A proline sits in a short loop between two strands of the target, an OmpR/PhoB-type domain-containing protein from Desulfurellales bacterium. Together with nearby helices bearing lysines and arginines, this loop forms the site considered here.

The target's sequence is: MSKLYSEEDYLRVVRRCERLEEENAWLRSHLGTTTDEKRAMIRERLKIYAGEARMLMCLVHRAPRMVRTSALLLAAESEGQKKVVDVGMSRIRVALERSGGSRDMIVNLPKEGYRLTQAGLDLVRALVPDAFDGAEVRHAAA

The starting binder, a 76-residue miniprotein, is: MLTEFEKEVLRLAKKYGIDFSNYSEEEFSEFARIYKEVLEENGDADDLYDALDEEFDNGGADYELMYIYDELKEKL

Predicted structure:
């Protein structure tokens, strides 16, 4: 009878299972209601409104790629005025500048939308780690 | 070929996080022309917003345009 399994093979599987279990627990804890908690953390740390926090979460999710103005308007849960997005982006820029960032950390592509730069993403993660770190913890490159 | 005014608008756009890469050269030249006309007429930022919105549907840039406008007015 040949060897069934090496101790190294067994331990590798066990460690993989532990990592997957941790990832599953993290994902379950972030389903549904944790979005409201993330928004509250962002609001408190950056002193911005809930609509602006929702838009910032969209920017972080897509960073450094652009988010269209129409998507940001939906995220803001406002009554369909594009100016709400522009005002909100200005307020987020002020909040980031106040926190040691710069105005060019959010970039407007006119007629298109907005994006958060890598530098802006790094700052936001440092300012509100509990709201954003979980989205990328232990993520393997594809 | 960019005019001196157009170069200054682009320099300030970088400072304030406005990226015109999606504009053609003709679109940017028309934007800059309108911007200059409002400045020469002593228009305020609301006049600039109205002129650009009517012409370009300028989607999300109007607050940072006001900062660029203020800096250009101070230089002129």
């Amino acid at each position: 009878m040949s060897k069934l399994y090496s101790e190294e093979d067994y331990l590798r599987v066990v460690r993989r299972c532990e990592r997957l279990e941790e990832e599953n627990a993290w994902l379950r804890s972030h389903l549904g209601t944790t979005t409201d908690e993330k928004r509250a953390m962002i609001r408190e740390r950056l002193k911005i409104y809930a609509g602006e926090a929702r838009m910032l979460m969209c920017l972080v999710h897509r960073a450094p790629r652009m988010v269209r103005t129409s998507a940001l308007l939906l995220a803001a849960e406002s009554e369909g005025q594009k100016k709400v997005v522009d005002v909100g982006m200005s307020r987020i820029r002020v909040a980031l500048e106040r926190s040691g960032g710069s105005r060019d950390m959010i970039v407007n592509l006119p007629k298109e939308g907005y994006r958060l730069t890598q530098a802006g993403l790094d700052l936001v993660r440092a300012l509100v780690p509990d709201a954003f770190d979980g989205a990328e913890v232990r993520h393997a490159a594809a | 070929m960019l005019t001196e005014f157009e170069k200054e608008v682009l320099r300030l756009a970088k400072k304030y996080g406005i990226d015109f890469s999606n504009y053609s050269e003709e679109e940017f030249s028309e934007f800059a022309r309108i911007y200059k006309e409002v400045l020469e007429e002593n228009g305020d930022a609301d006049d600039l917003y109205d002129a650009l919105d009517e012409e370009f549907d300028n989607g999300g840039a109007d607050y940072e345009l006001m900062y660029i406008y203020d800096e250009l007015k101070e230089k002129l």

Every structure and every effect on binding described here is computed, not measured. Each trial mutates the incumbent, the best design so far, and is compared with it. Mutations are always in the binder, and residues numbered above 76 are always the target's. The starting design has no reliably modelled position on the target.

## Trial 1: Positions 23, 45 and 64

What happens when Y23F, A45G and E64D arrive together? Predicted affinity increases, and this design becomes the incumbent. A defined complex emerges, with F23, in a loop, resting against the target's P110 and K111. D64, in helix 4, hydrogen-bonds to S90 and forms salt bridges with R93 and R103, a natural role for a carboxylate. G45, in helix 3, makes no lasting contact. The credit cannot be divided among the three.

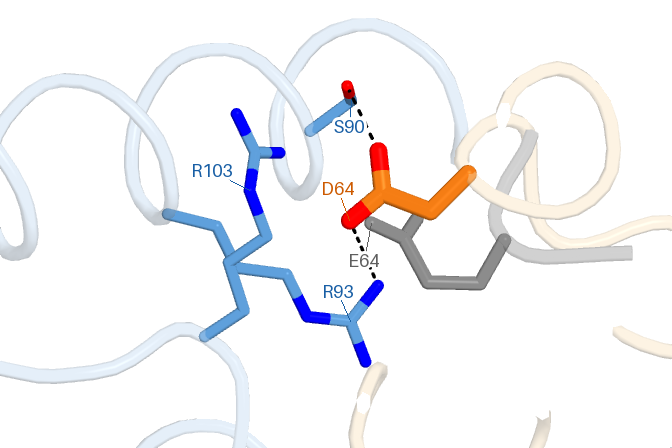
E64D beside the target's S90, R93 and R103, with the old side chain gray, the new one orange and target residues blue. Each close-up shows one of several predicted models, with close polar atoms joined by dashes; a bond that most other predictions lack is treated as absent in the text.

## Trial 2: Aspartate at 16

How does Y16D, in helix 1, fare? Predicted affinity decreases sharply. The tyrosine lies against the target's R103, whereas the variant cannot be placed reliably. An acid might seem a good partner for arginine, but aspartate probably cannot replace the broad surface of a ring.

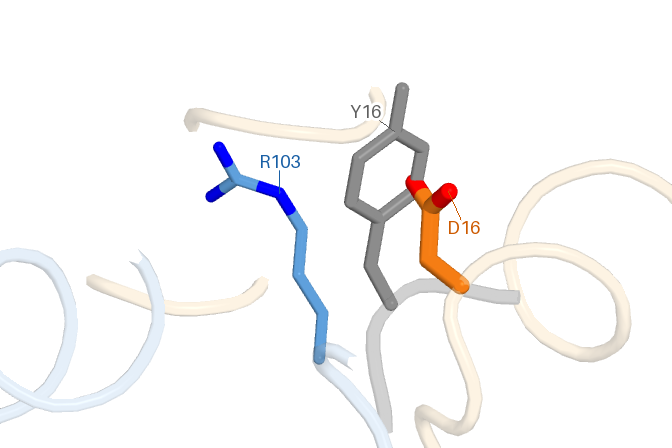
Y16D near the target's R103, with the variant laid onto the earlier pose.

## Trial 3: Three loop positions

What do N22M, F23W and A61N do? Predicted affinity is essentially unchanged, so the incumbent stays. N22 hydrogen-bonds to the target's E112 and the P110 backbone, while methionine instead nestles against the target's M66, L109 and E112. W23 keeps the ring contacts with P110 and K111 and adds a hydrogen bond to the P110 backbone. N61 gives up alanine's faint contact with D86. Gains and losses may cancel.

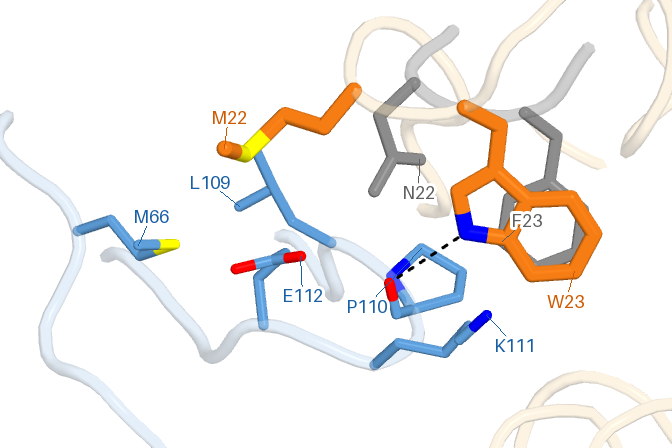
N22M and F23W with the target's M66, L109, P110, K111 and E112.

## Trial 4: Positions 27, 46 and 63

What follows from E27Q, D46T and Y63E? There is a large decrease in predicted affinity. In the incumbent, E27 in helix 2 pairs with the target's K111, D46 in helix 3 pairs with K83, and Y63 in helix 4 covers V87 and S90. The variant, which has no dependable binding mode, neutralizes both acids and puts a charge where a ring met valine. Any of these changes could be responsible.

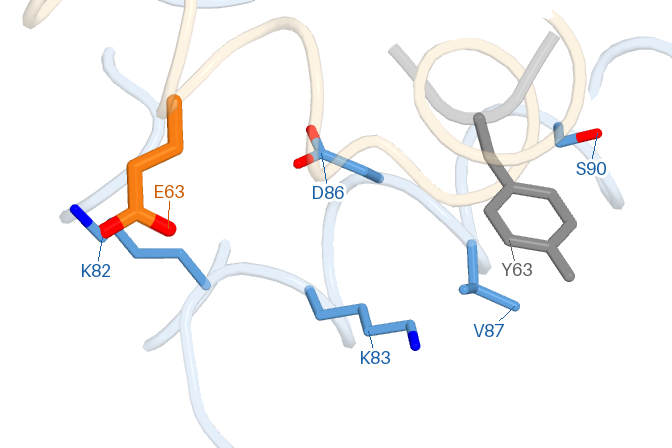
Y63E laid onto the earlier pose, near the target's K83, D86, V87 and S90.

## Trial 5: Three aspartates

Where do D57Q, D62R and D64E lead? Predicted affinity decreases steeply, and the complex becomes uncertain. The loop residues D57 and D62 form salt bridges with the target's K82 and R93 respectively, and D64 engages both R93 and R103. Arginine at 62 would face a like charge, and the longer glutamate at 64 may fit poorly, but neither is tested alone.

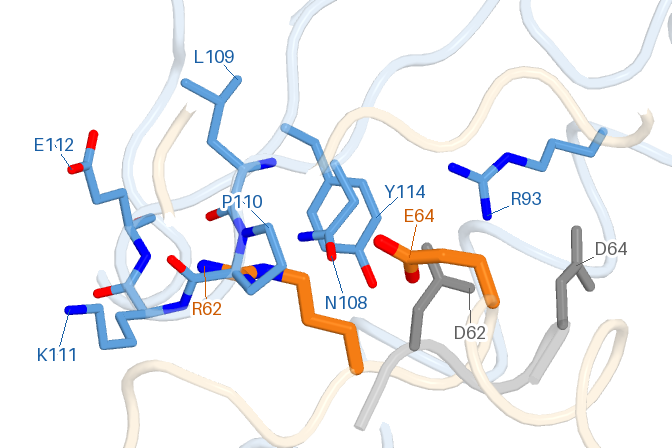
D64E and D62R laid onto the earlier pose, with the target's R93, N108 and Y114 among the residues drawn.

## Trial 6: Positions 53 and 63

What comes of D53Y with Y63V? Predicted affinity decreases, and the model no longer settles on a binding mode. Tyrosine at 53, in helix 3, cannot make aspartate's salt bridge with the target's K82. Valine at 63 is hydrophobic but may be too short to cover V87 and S90 as the ring does. The two effects cannot be separated.

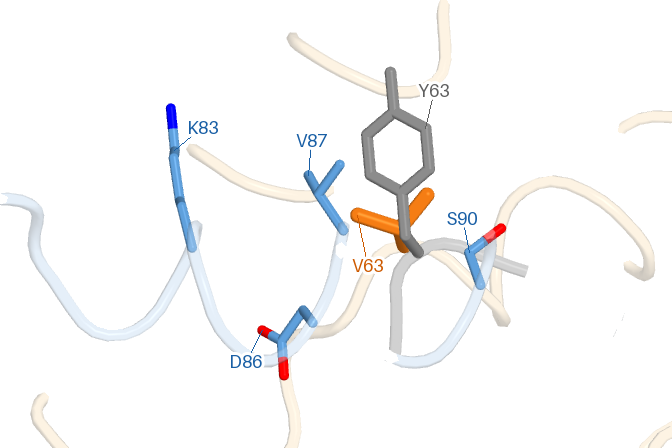
Y63V with the target's K83, D86, V87 and S90.

## Trial 7: Methionine at 16

How does Y16M compare with the incumbent? Again predicted affinity decreases sharply, and the binder's placement is unreliable. With both an acid and a flexible hydrophobic chain faring badly here, the inference is that the target's R103 favors tyrosine's flat ring, against which arginine can stack.

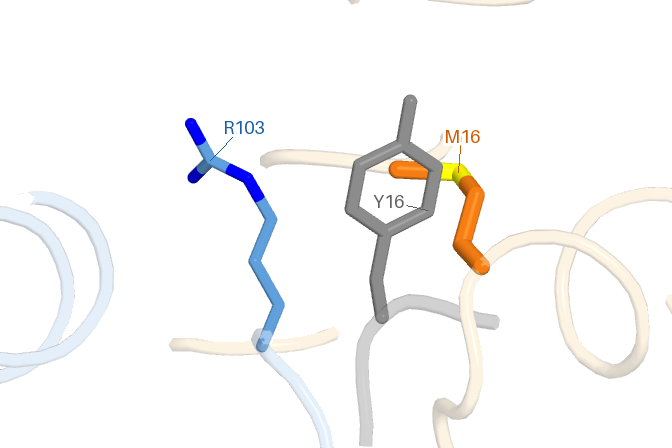
Y16M near the target's R103, with the variant laid onto the earlier pose.

## Trial 8: Glycine at 57

What is the effect of D57G, in the loop before helix 4? Predicted affinity stays about level, and the mutation is not kept. The salt bridge with the target's K82 dwindles to a glancing contact, and N58 leaves K111. Meanwhile G59 gains a backbone hydrogen bond with K111, and Y63 meets D86. The salt bridge is apparently dispensable, or else these adjustments compensate.

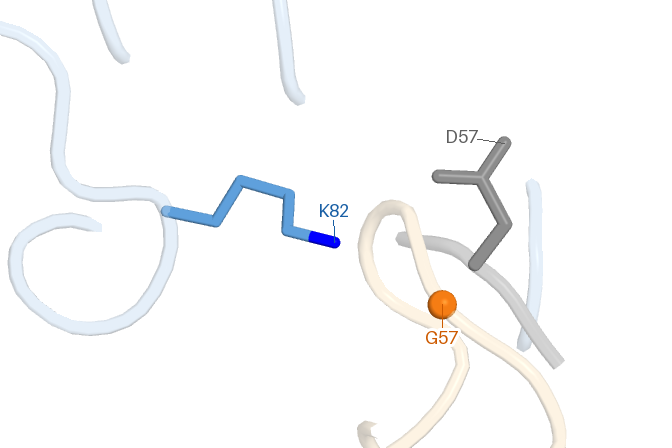
D57G beside the target's K82.

## Trial 9: Arginine at 27

What does the charge reversal E27R do? It decreases predicted affinity. Glutamate forms a salt bridge with the target's K111, while the arginine variant has no trustworthy placement. Exchanging attraction for repulsion is the likely cause.

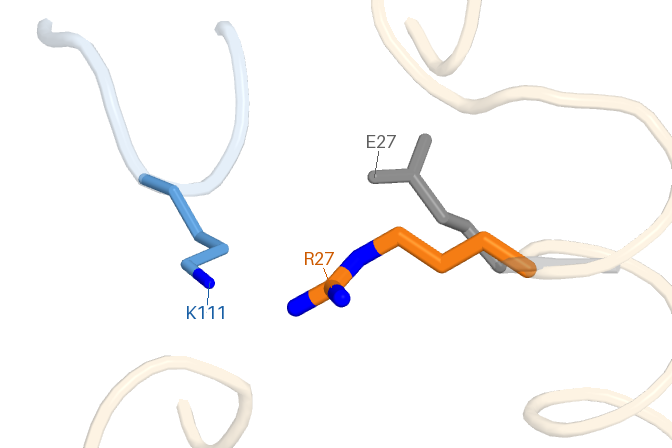
E27R beside the target's K111.

## Trial 10: Leucine at 60

How does the loop respond to G60L? Predicted affinity decreases greatly, leaving the complex poorly defined. G60 only brushes the target's P110 and K111, yet light contact need not mean spare room. Leucine may crowd that target loop, or the binder may need a backbone turn that glycine adopts more easily.

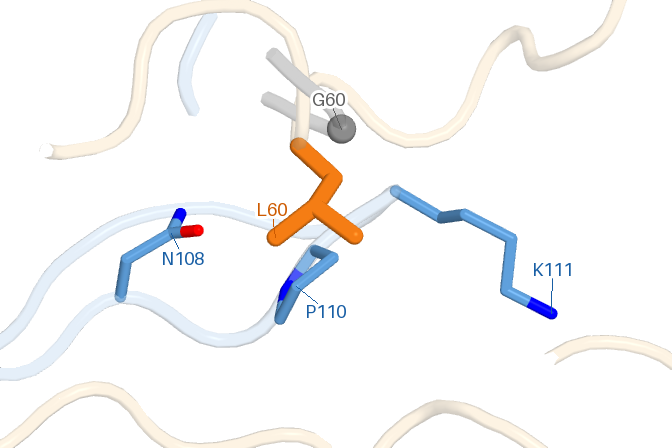
G60L laid onto the earlier pose, near the target's N108, P110 and K111.

## Trial 11: Asparagine at 53

What happens when D53N swaps an acid for its amide? Predicted affinity increases sharply, giving a new incumbent. The salt bridge with the target's K82 becomes a hydrogen bond, and the Y16 backbone gains a hydrogen bond to R93. G59, Y63 and N58 shift as they do with D57G, so those shifts alone are unlikely to account for the gain. The contacts do not fully explain it, though removing a charge may ease repulsion among the binder's nearby acids.

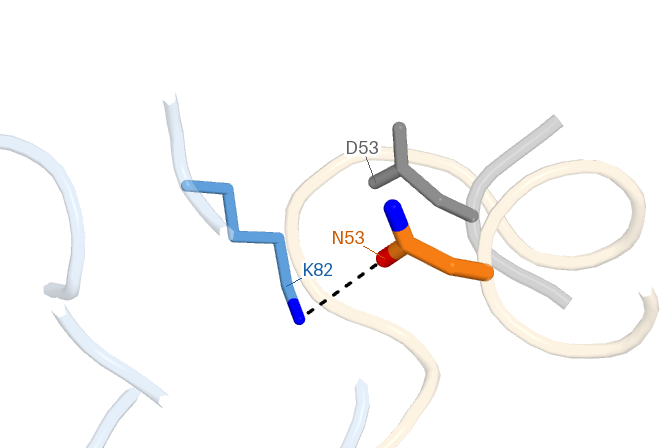
D53N beside the target's K82.

## Trial 12: Glutamate at 46

Does the extra methylene of D46E matter? Predicted affinity increases, and the mutation is carried forward. In the current incumbent, D46 only grazes the target's K83, whereas E46 forms a salt bridge with it. The charge is the same, so longer reach from helix 3 is the likely benefit.

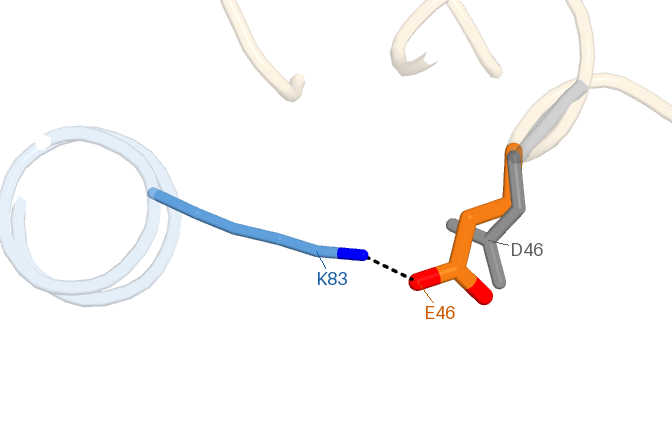
D46E beside the target's K83.

## Trial 13: Aspartate at 61

What does A61D bring to the loop before helix 4? A large decrease in predicted affinity follows. Alanine lightly touches the target's K82, D86 and Y114, while aspartate stays near only D86, another acid. Repulsion may unsettle the fit. The E46 salt bridge with K83 is also lost, and new hydrogen bonds from D62 and D64 to N108 evidently do not compensate.

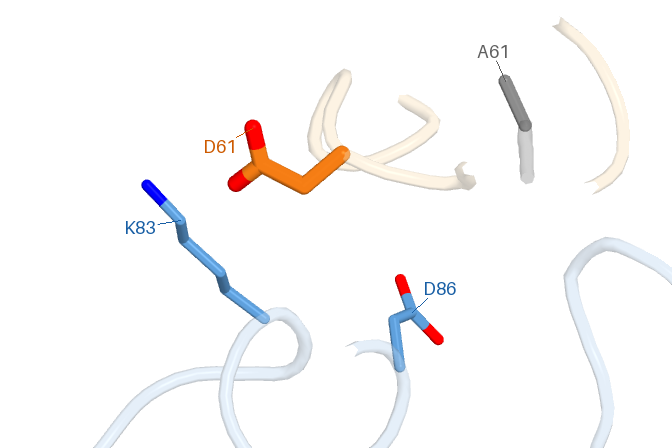
A61D near the target's K83 and D86, with the old binder laid onto the new pose.

## Trial 14: Proline at 61

And what of A61P at the same position? Here predicted affinity increases, and the variant takes over as incumbent. Proline makes only light contact with the target's K82, D86, N108 and P110, but its neighbors gain: N58 leans on K82, the G60 backbone hydrogen-bonds to K82, and D62 meets D86. Although the Y16 backbone loses its bond to R93, proline's rigid ring plausibly holds this loop in a shape that suits the site.

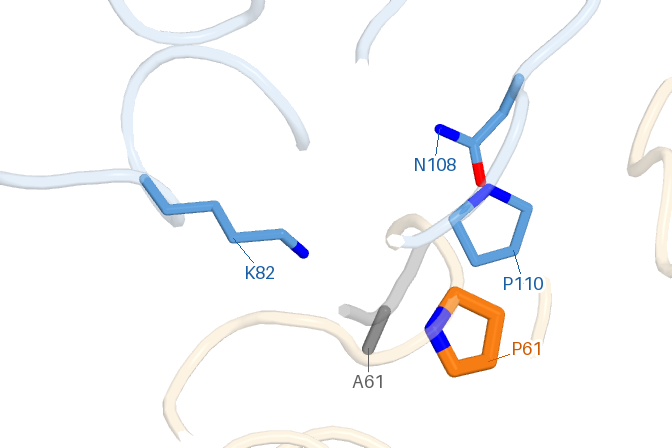
A61P with the target's K82, N108 and P110.

## Trial 15: Positions 16 and 62

How do Y16M and D62N fare together? Predicted affinity decreases markedly. M16 still lies against the target's R103, and its backbone bonds to R93. D62 has a salt bridge with R93, a backbone hydrogen bond to N108 and contacts with D86 and Y114, and asparagine holds none of these. That suggests the charge matters, but Y16M is costly by itself in trial 7, so the blame may be shared.

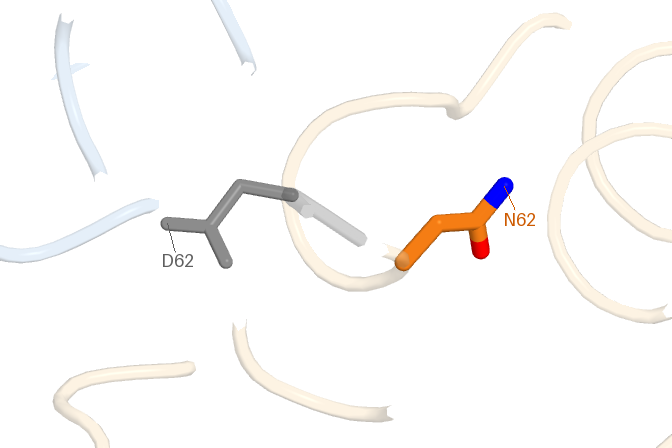
D62N, with the old binder laid onto the new pose and no target residue close enough to draw.

## Trial 16: Positions 19 and 27

What results from D19W with E27K? The pair brings a steep decrease in predicted affinity. In the loop after helix 1, W19 keeps aspartate's backbone hydrogen bond with the target's N108 but rests on V107 instead of L109. K27 replaces the salt bridge to K111 with a meeting of like charges. This fits the E27R result, though tryptophan may contribute too.

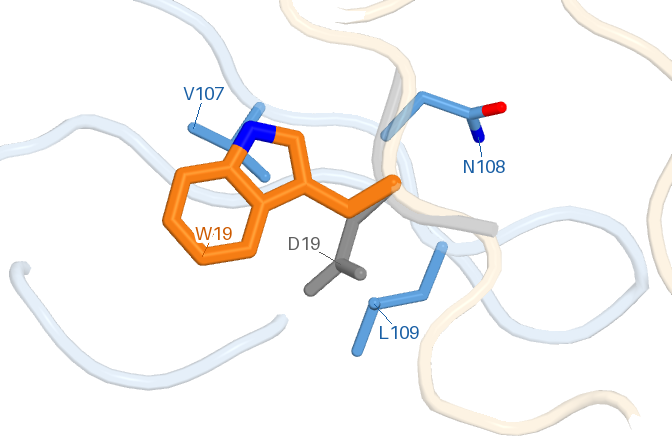
D19W with the target's V107, N108 and L109.

## Trial 17: Positions 35 and 38

What changes with Y35F and V38H, both in helix 2? Predicted affinity increases, and both join the incumbent. Neither position holds a contact with the target before or after. Elsewhere, the Y16 backbone regains its bond to R93 and N22 settles against E112, while Y49 packs less against D86 and D50 loses a salt bridge with K83. The contacts offer no clear explanation, and the effect may act through the binder's own fold.

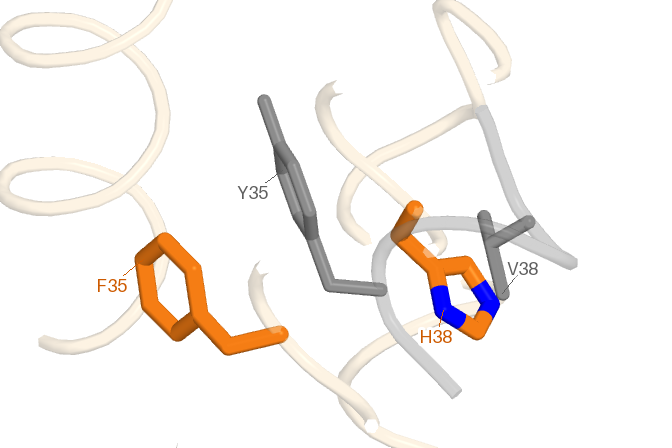
Y35F and V38H, with no target residue close enough to draw.

## Trial 18: Tryptophan at 20

What does the larger ring of F20W do in its loop? Predicted affinity decreases substantially. Either ring lies against the target's P110, but with tryptophan, P61 loses its contact with that proline. The hydrogen bonds from D62 to Y114 and from the Y16 backbone to R93 also disappear. The added bulk probably displaces its neighbors, outweighing new contacts by Y49 and D64.

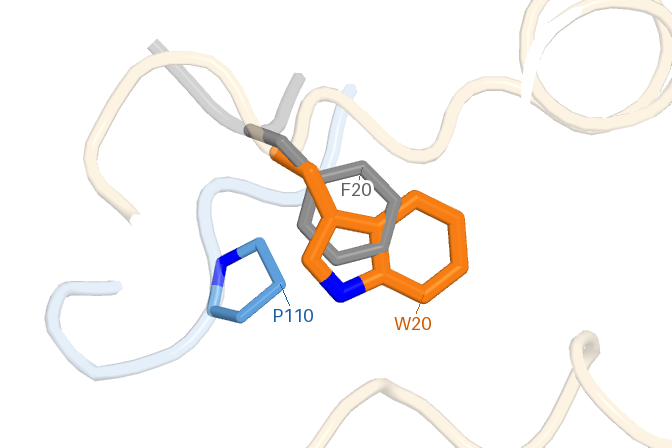
F20W beside the target's P110.

## Trial 19: Positions 41, 48 and 64

What is the outcome of E41K, L48F and D64N? Predicted affinity decreases sharply. Positions 41 and 48, in helices 2 and 3, have no stable target contact in either design. N64 still touches the target's R93 but cannot keep aspartate's salt bridges with R93 and R103, and N22 loses hydrogen bonds to K111 and E112. The missing charge at 64 is the most direct explanation, though the other mutations could act through the fold.

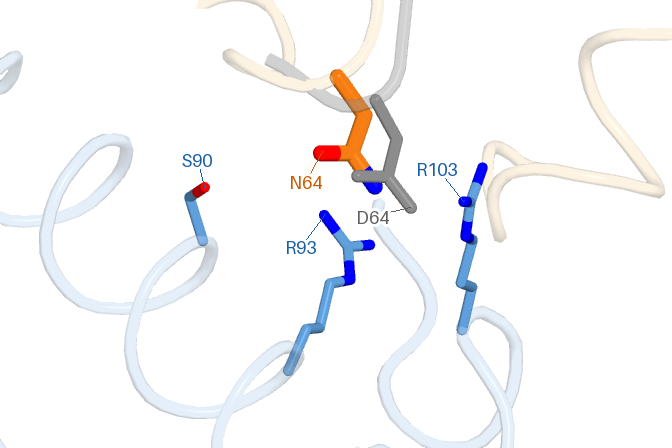
D64N with the target's S90, R93 and R103.

## What the target favors

The best design is that of trial 17, carrying Y23F, Y35F, V38H, A45G, D46E, D53N, A61P and E64D. Its predicted affinity is far above that of the start, and its interface is modelled with confidence.

Its sequence is: MLTEFEKEVLRLAKKYGIDFSNFSEEEFSEFARIFKEHLEENGDGEDLYDALNEEFDNGGPDYDLMYIYDELKEKL

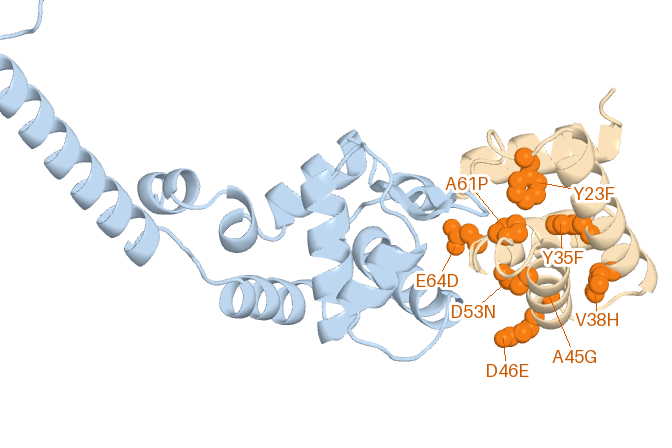
The final complex, with the target pale blue, the binder pale orange and side chains that differ from the start as orange spheres.

The predictions favor acids placed precisely against the target's positive charges: D62 and D64 at R93, D64 also at R103, E27 at K111, and the longer E46 at K83. The evidence for D62 and D64 comes only from combined mutations. Acid is not always preferred, since at K82 neutral N53 does better than aspartate.

Rings supply much of the packing, with Y16 against the target's R103, F20 and F23 around P110, and Y63 across K83, D86 and V87. The binder's G17 and D19 make backbone hydrogen bonds with N108, and N22 bonds to the loop from P110 to E112. The loop before helix 4 is predicted to do best with glycine at 60 and proline at 61.

The predictions argue against a positive charge at 27, an acid at 61, extra bulk at 20 or 60, and giving up the ring at 16. Less certainly, they also discourage removing the ring at 63 or the aspartates at 62 and 64.